The target is an SRCR domain-containing protein from Percomorphaceae.

Target sequence: FSCRSSFLVWYLLRAVRLADGDNKCSGRVEVLRHDQWGTVCDHAWDLREADVVCLELGCGLAESALHGAAFGPGKGEIWLRHVQCSGHESSLTRCAVVLQTNSYCTHEDDAGVKCSGETPPLW

Starting binder: GQKIIIQDKGFTFDFEIEEEEYDMYDEMQKLFAGNEKVFRSFIDALKKKMKELGDGYKKNKKEFMKKFWKEFKKELANN

Computed backbone of the complex, before any changes:
């Protein structure tokens, strides 16, 4: 009796999602922690972070890194407040986060993306 | 793992965490947000501990931070 490796990989890839967008490759960025979906603050949010999200989800590169809850505010926790990606990380959850005192965020500051399209990896 | 960067002017300390350390990161983020005095105390204590250990903390920075964070919280509760 063995666990399916495809299921385990699929589960790990579900740590980031897009919500309330126009299609599956646009929306508010949400991150799963403690079995609860939360949001990402738009401070220092630019195309490098958006590219990581878009590529992680098989959605090509980012067209836009959106701010100010462009896809509406989320709910729950704001899990990431100052994300810094190089643009080449395999997942948003592998990017650096900076601990500092002056990052005030509410869900009016929820980060979003618009990706260029769907590019499923078949390898 | 997720890379955590602690920055204060010219000081930088980074380490990586896995899912089992997410609670620690969440605690730090909540404690430091809007609380410059606590963050300063944390940085000062961290620098002191790094000086005491020399390069020894570099072999496993995550385990160093886990132990340090536990001690720091204990000291904070005592004040």
């Amino acid at each position: 009796f063995s666990c399916r490796s495809s299921f385990l990989v699929w589960y790990l890839l579900r740590a980031v999602r897009l919500a309330d967008g126009d299609n599956k490759c646009s929306g508010r960025v949400e991150v799963l922690r403690h079995d609860q979906w939360g949001t990402v603050c738009d401070h220092a949010w630019d195309l490098r972070e958006a590219d990581v999200v878009c590529l992680e989800l098989g959605c090509g590169l980012a067209e836009s890194a959106l701010h100010g809850a462009a896809f509406g505010p989320g709910k729950g926790e704001i899990w990431l407040r100052h994300v810094q990606c190089s643009g080449h990380e395999s997942s948003l959850t592998r990017c650096a986060v900076v601990l500092q005192t002056n990052s005030y965020c509410t869900h009016e500051d929820d980060a979003g993306v618009k990706c260029s399209g769907e590019t499923p990896p078949l390898w | 793992g997720q890379k955590i960067i602690i920055q204060d002017k010219g000081f930088t300390f980074d380490f990586e965490i896995e899912e089992e350390e997410y609670d620690m990161y969440d605690e730090m983020q909540k404690l430091f947000a809007g609380n410059e005095k606590v963050f300063r105390s944390f940085i000062d204590a961290l620098k002191k501990k790094m000086k005491e250990l020399g390069d020894g903390y570099k072999k496993n920075k995550k385990e160093f931070m886990k132990k340090f964070w536990k001690e720091f919280k204990k000291e904070l509760a005592n004040n």

All structures and binding outcomes here are computed predictions, not measurements.

## Step 1: D26F

D26, in the binder's first helix, forms a salt bridge with target R33, hydrogen-bonds to H34 and rests against W79. Phenylalanine is predicted to be tolerated, and the starting design remains the incumbent. The ring loses the polar links but lies against target E77 and W79, so added packing may offset the loss.

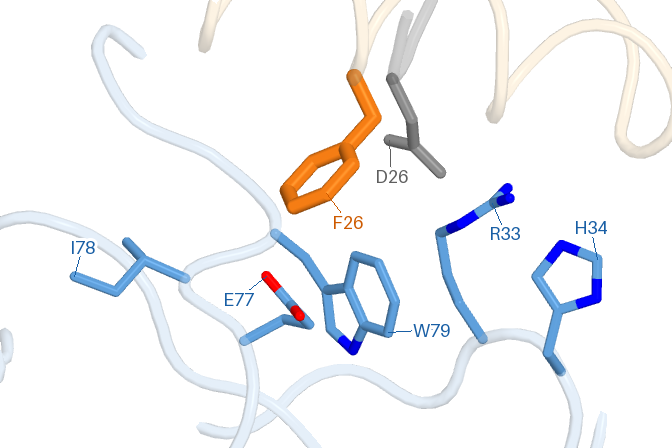
D26F beside target R33, H34, E77 and W79, with the old side chain gray, the new one orange and target residues blue. The close-ups each come from a single predicted structure, whose polar contacts are dashed; the description keeps to bonds found in a majority of the models.

## Step 2: F39T

F39, in the binder's second helix, leans on target T101. With threonine, predicted binding is essentially unchanged, and the incumbent stays. T39 still reaches T101. Binder Q29 and F32 gain contact with target L99, and F32 with Q100, perhaps compensating for the smaller side chain and for binder E36 losing its hydrogen bond to T101.

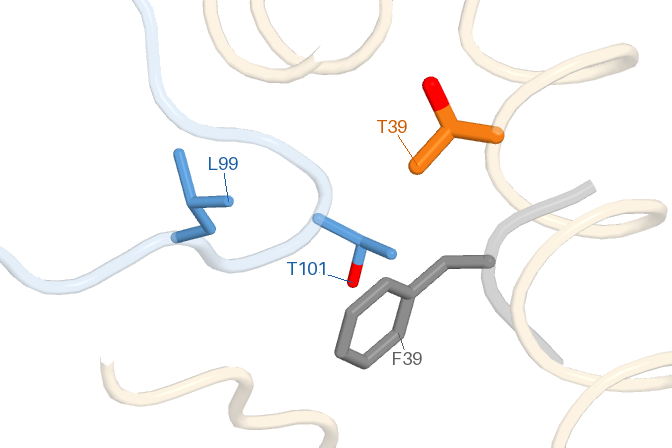
F39T near target L99 and T101.

## Step 3: K3L, I6L, K30R, F32Y

On the binder's first strand, K3 touches target A96 and pairs backbones with V97, while I6 meets L99. In the first helix, K30 forms a salt bridge with target E77 and F32 grazes T101. Predicted binding is weaker, and the set is dropped. The strand contacts persist and Y32 reaches target L99 and Q100, but R30 only brushes E77. The lost salt bridge may contribute, though no substitution is isolated.

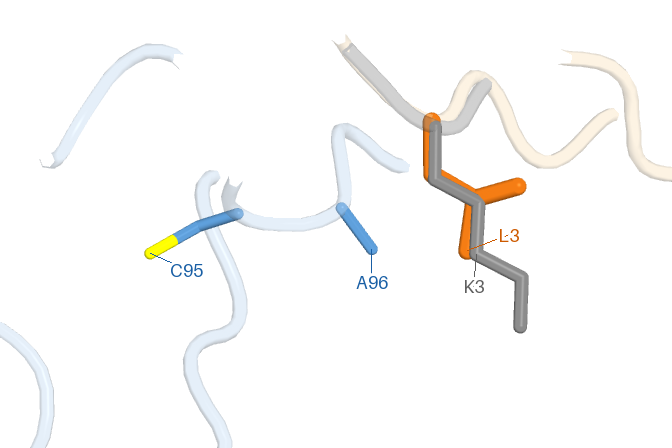
K3L beside target C95 and A96.

## Step 4: D26Y

Tyrosine replaces the binder aspartate that engages target R33, H34 and W79. The substitution is predicted to be neutral and is not kept. Y26 retains only the W79 contact. Both aromatics do about as well as aspartate, suggesting that its polar links are dispensable when a ring covers W79.

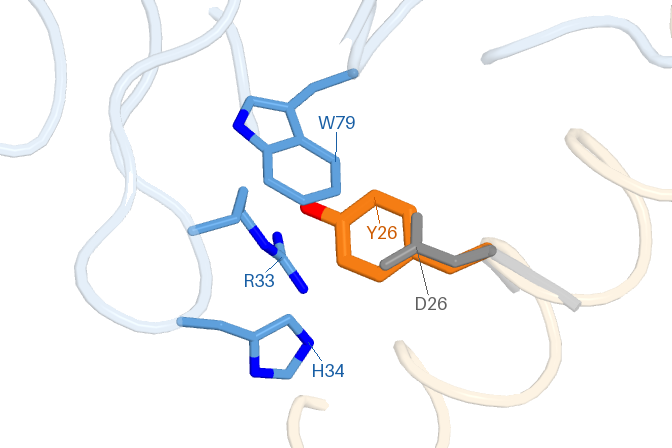
D26Y near target R33, H34 and W79.

## Step 5: N35D

N35, in a loop between the binder's first two helices, makes glancing contact with target T101. Aspartate is predicted to be advantageous, and this design becomes the incumbent. D35 has no lasting contact with the target, and binder E36 loses its hydrogen bond to T101, so the contacts do not explain the gain.

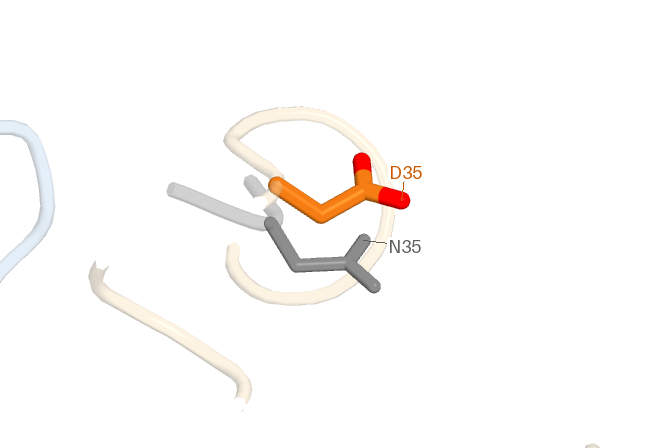
N35D, with no target residue close enough to draw.

## Step 6: I4V

I4, on the binder's first strand, sits against target V97 and L99. Predicted binding is stronger with valine, which is carried forward. V4 keeps both contacts. It is still hydrophobic and β-branched, well suited to a strand, and being one carbon smaller may let it fit more comfortably.

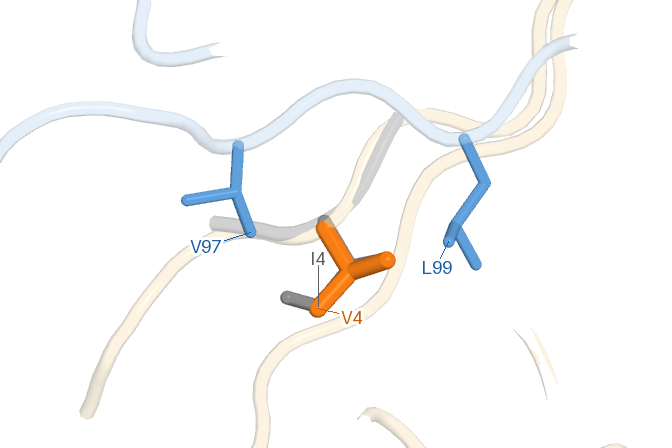
I4V against target V97 and L99.

## Step 7: Q2Y, D23P, E36F, F39Y

Binder Q2 hydrogen-bonds to target R33 and the C95 backbone and touches V97, while D23 hydrogen-bonds to H34. Binder E36 and F39 contact target T101, and F39 also Q100. The combination is predicted to be severely damaging and is discarded. The binder can no longer be placed reliably, so new contacts cannot be read. Proline may disturb the first helix and tyrosine may not replace Q2's bonds, but the causes are inseparable.

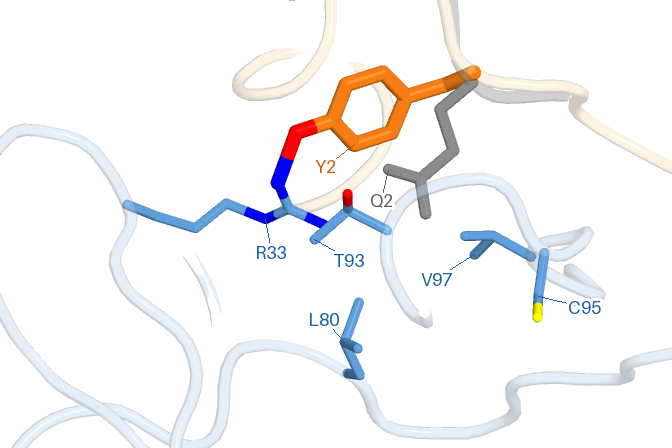
Q2Y with target R33, T93, C95 and V97.

## Step 8: F39R

Arginine replaces the binder phenylalanine lying against target Q100 and T101. Predicted binding weakens, and the incumbent stands. R39 touches only T101, with binder F32 picking up Q100. Since threonine is tolerated in the starting design, the trouble is probably a long, charged side chain at an uncharged patch, more than the missing ring.

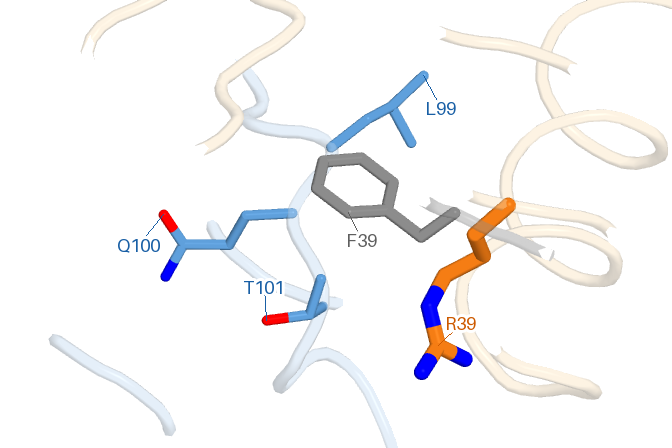
F39R near target L99, Q100 and T101.

## Step 9: Q7M, K30R, F32M, F39R

Binder Q7 touches target V98 and pairs backbones with L99. Binder K30 bridges to E77, F32 meets L99, and F39 covers Q100 and T101. Predicted binding is much weaker, so none is kept. M7 preserves its contacts and M32 adds Q100, but neither arginine holds onto the target, and binder Q29 loses a hydrogen bond to the target R81 backbone. F39R is unfavorable alone, and the missing salt bridge may compound it.

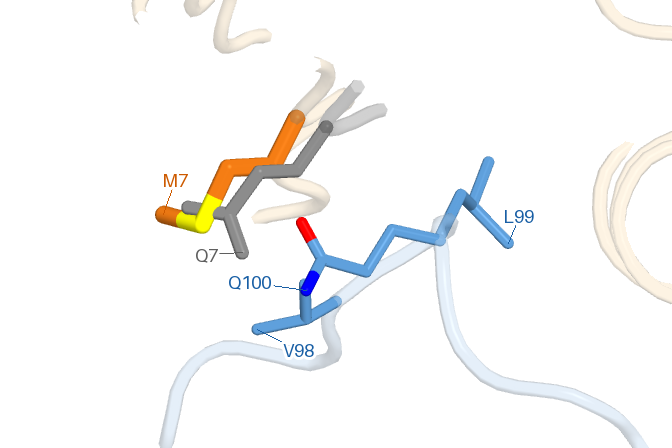
Q7M alongside target V98, L99 and Q100.

## Step 10: V4L, I6V, D23N, F39V

Binder V4 contacts target V97 and L99, I6 contacts L99, D23 hydrogen-bonds to H34, and F39 meets Q100 and T101. Together the substitutions are predicted to be damaging, and the incumbent is retained. L4 keeps its partners, but V6 and N23 scarcely reach theirs, and V39 holds only T101. Several small losses plausibly add up.

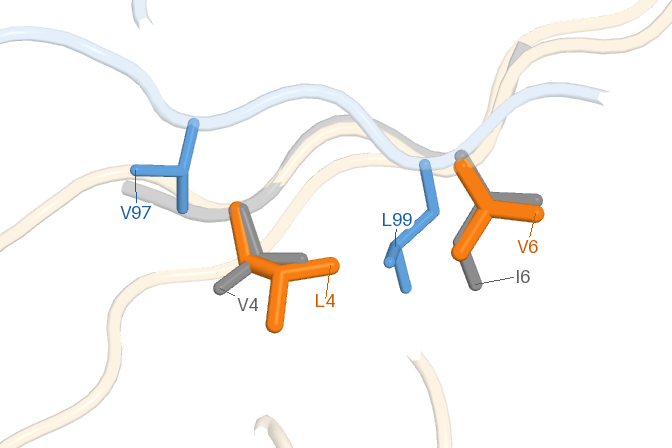
V4L and I6V near target V97 and L99.

## Step 11: M50V

M50, in the binder's second helix, has no persistent target contact. Valine gives weaker predicted binding and is rejected. It also stays clear of the target, yet binder Q29 loses its bond to the target R81 backbone. The effect is presumably indirect: valine is shorter and less suited to helices, and may unsettle the fold.

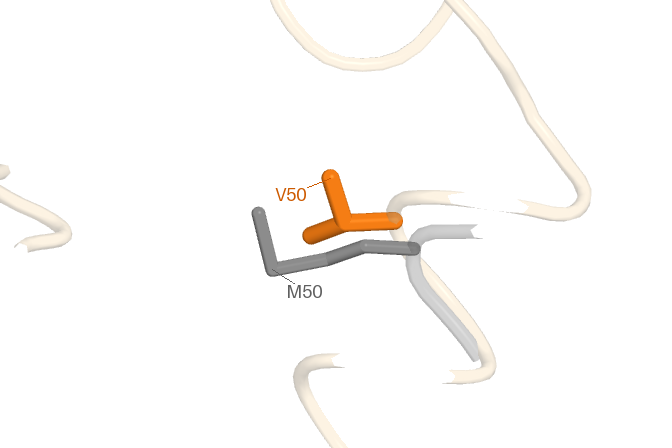
M50V, with no target residue within drawing range.

## Step 12: I6Q

Binder I6 lies against target L99. Glutamine is predicted to be highly damaging, and isoleucine stays. No dependable binding arrangement emerges. A polar amide probably suits neither the leucine's hydrocarbon surface nor the binder's own packing here.

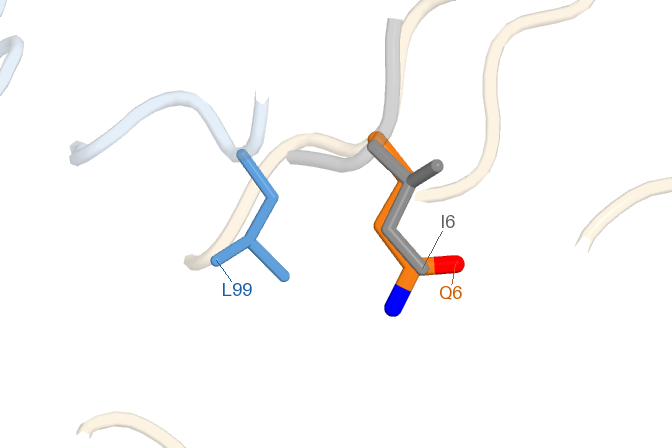
I6Q near target L99.

## Step 13: V4A, Y22E, Y25F, A33L

Binder V4 and first-helix Y25 both contact target V97 and L99. Binder Y22 rests on target R33, and binder A33 skims S103 and Y104. Predicted binding falls sharply, and the set is dropped. E22 gains a salt bridge with R33, F25 keeps its contacts and L33 remains peripheral, but A4 loses L99 and hardly reaches V97. Thinner hydrophobic packing is a plausible cause, though it is not isolated.

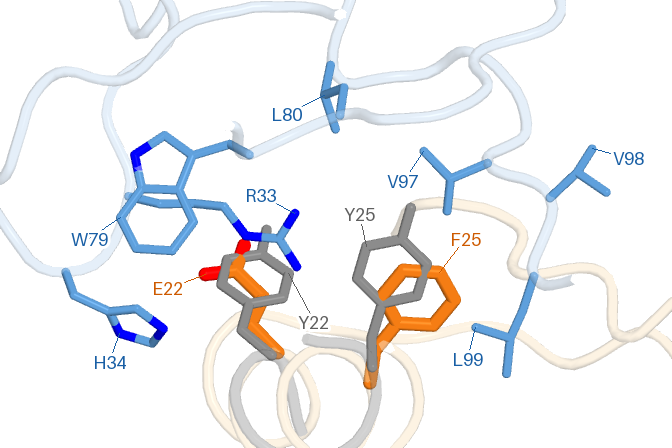
Y25F and Y22E near target R33, W79, V97 and L99.

## Step 14: Y25W

Tryptophan replaces the binder tyrosine over target V97 and L99. The substitution is predicted to be damaging and is not adopted. W25 touches both residues, but binder V4 loses them and M28 loses L99. The larger ring appears to crowd its neighbors off the patch.

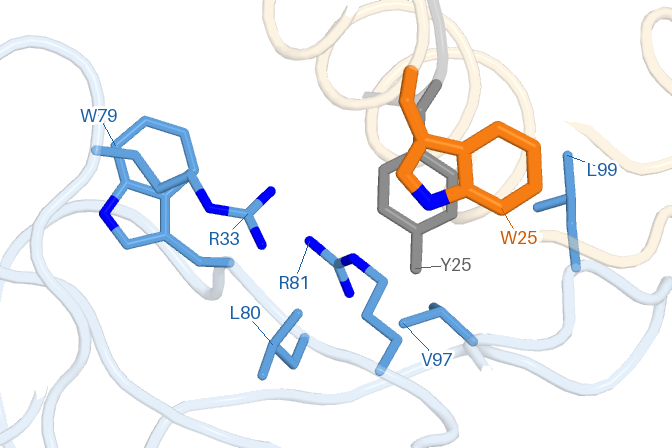
Y25W among target R33, W79, R81, V97 and L99.

## Step 15: E36Y

E36, in the binder's second helix, rests against target T101. With tyrosine, predicted binding is weaker, so glutamate stays. Y36 still touches T101, leaving the contacts uninformative. Negative charge may help this region, which would also fit N35D.

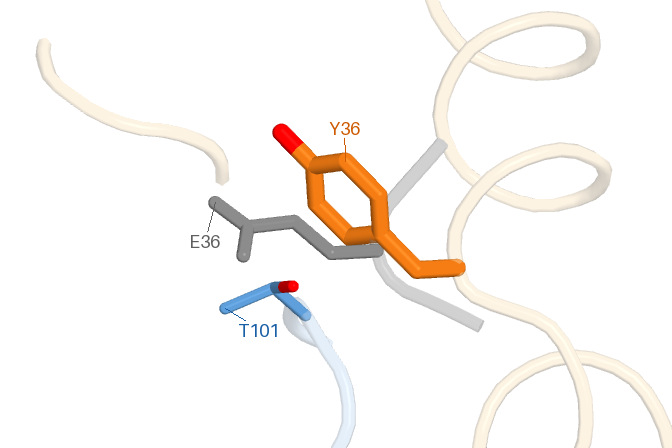
E36Y beside target T101.

## Step 16: Q2H, V4P, I5K, E36N

Binder Q2 bonds to target R33 and C95, V4 contacts V97 and L99, and E36 touches T101. Binder I5 pairs backbones with target V97 and L99 and leans on V98. Predicted binding is far weaker, and the incumbent is unchanged. The complex is too uncertain to assign contacts. Proline lacks a backbone NH and fits strands poorly, so disrupted pairing is a reasonable suspicion, although any of the substitutions could contribute.

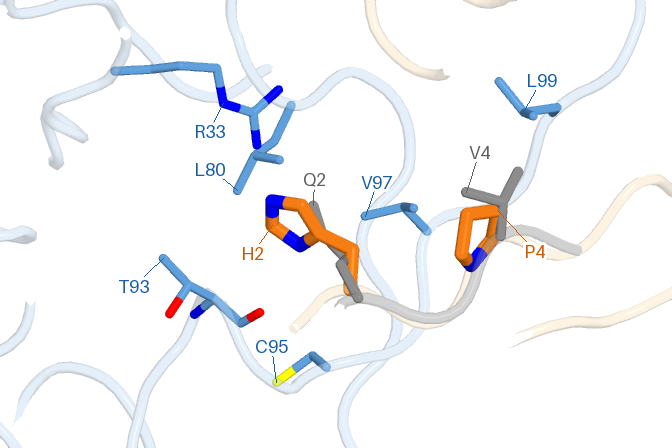
Q2H and V4P near target R33, C95, V97 and L99.

## Step 17: Q7R, E21D, Y25L, I43L

Binder Q7 touches target V98 and pairs with the L99 backbone, and Y25 covers V97 and L99. Binder E21, in a loop, and I43, in the second helix, make no regular target contact. The set is predicted to be advantageous and becomes the incumbent.

R7 keeps the old contacts and adds a hydrogen bond to target Q84, L25 retains V97 and L99, and D21 and L43 remain off the interface. Binder Q29 gains V97 and F39 gains L99, while V4 loses V97 and I5 loses V98. Arginine's reach and leucine's smaller bulk may both help, but neither is tested alone.

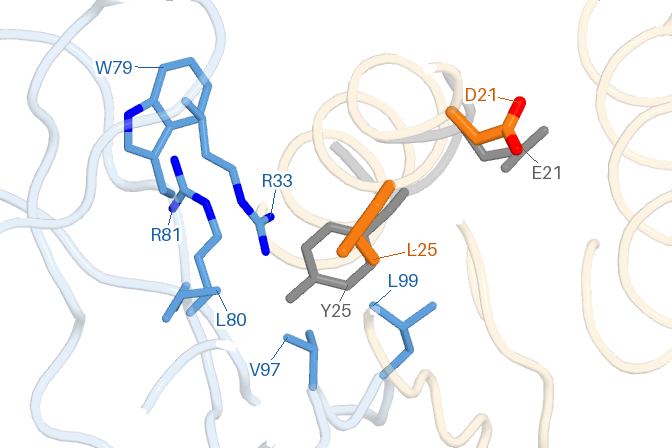
Y25L and E21D, with target R33, W79, R81, V97 and L99.

## What the target wants

The best design carries I4V, Q7R, E21D, Y25L, N35D and I43L. Its predicted binding is much stronger than the starting design's, and its interface is modelled with confidence.

Final binder: GQKVIIRDKGFTFDFEIEEEDYDMLDEMQKLFAGDEKVFRSFLDALKKKMKELGDGYKKNKKEFMKKFWKEFKKELANN

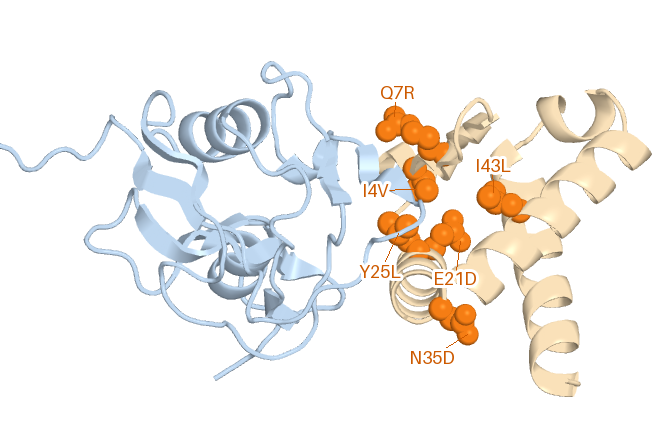
The final complex, target pale blue and binder pale orange, with side chains that differ from the start as orange spheres.

The predictions favor a binder strand that pairs with target V97 and L99 through the backbones of positions 3, 5 and 7. Binder Q2 anchors one end at target R33 and C95, and R7 reaches Q84 at the other. Target L99 is the hydrophobic center, surrounded by binder V4, I6, L25, M28, F32 and F39. Fit seems to matter more than bulk: valine is preferred to isoleucine at 4, position 6 wants a hydrophobe, and leucine serves at 25.

Around this center, the favored design keeps binder D23 bonded to target H34, Q29 to the W79 and R81 backbones, and K30 bridged to E77. Binder position 26 accepts aspartate, phenylalanine or tyrosine against target W79, and the predictions prefer acidic residues at 35 and 36.

They argue against binder substitutions to glutamine at 6, tryptophan at 25, tyrosine at 36, arginine at 39 and valine at 50, away from the interface. Arginine at 30 and prolines in the first strand or helix also look risky, though they appear only alongside other substitutions.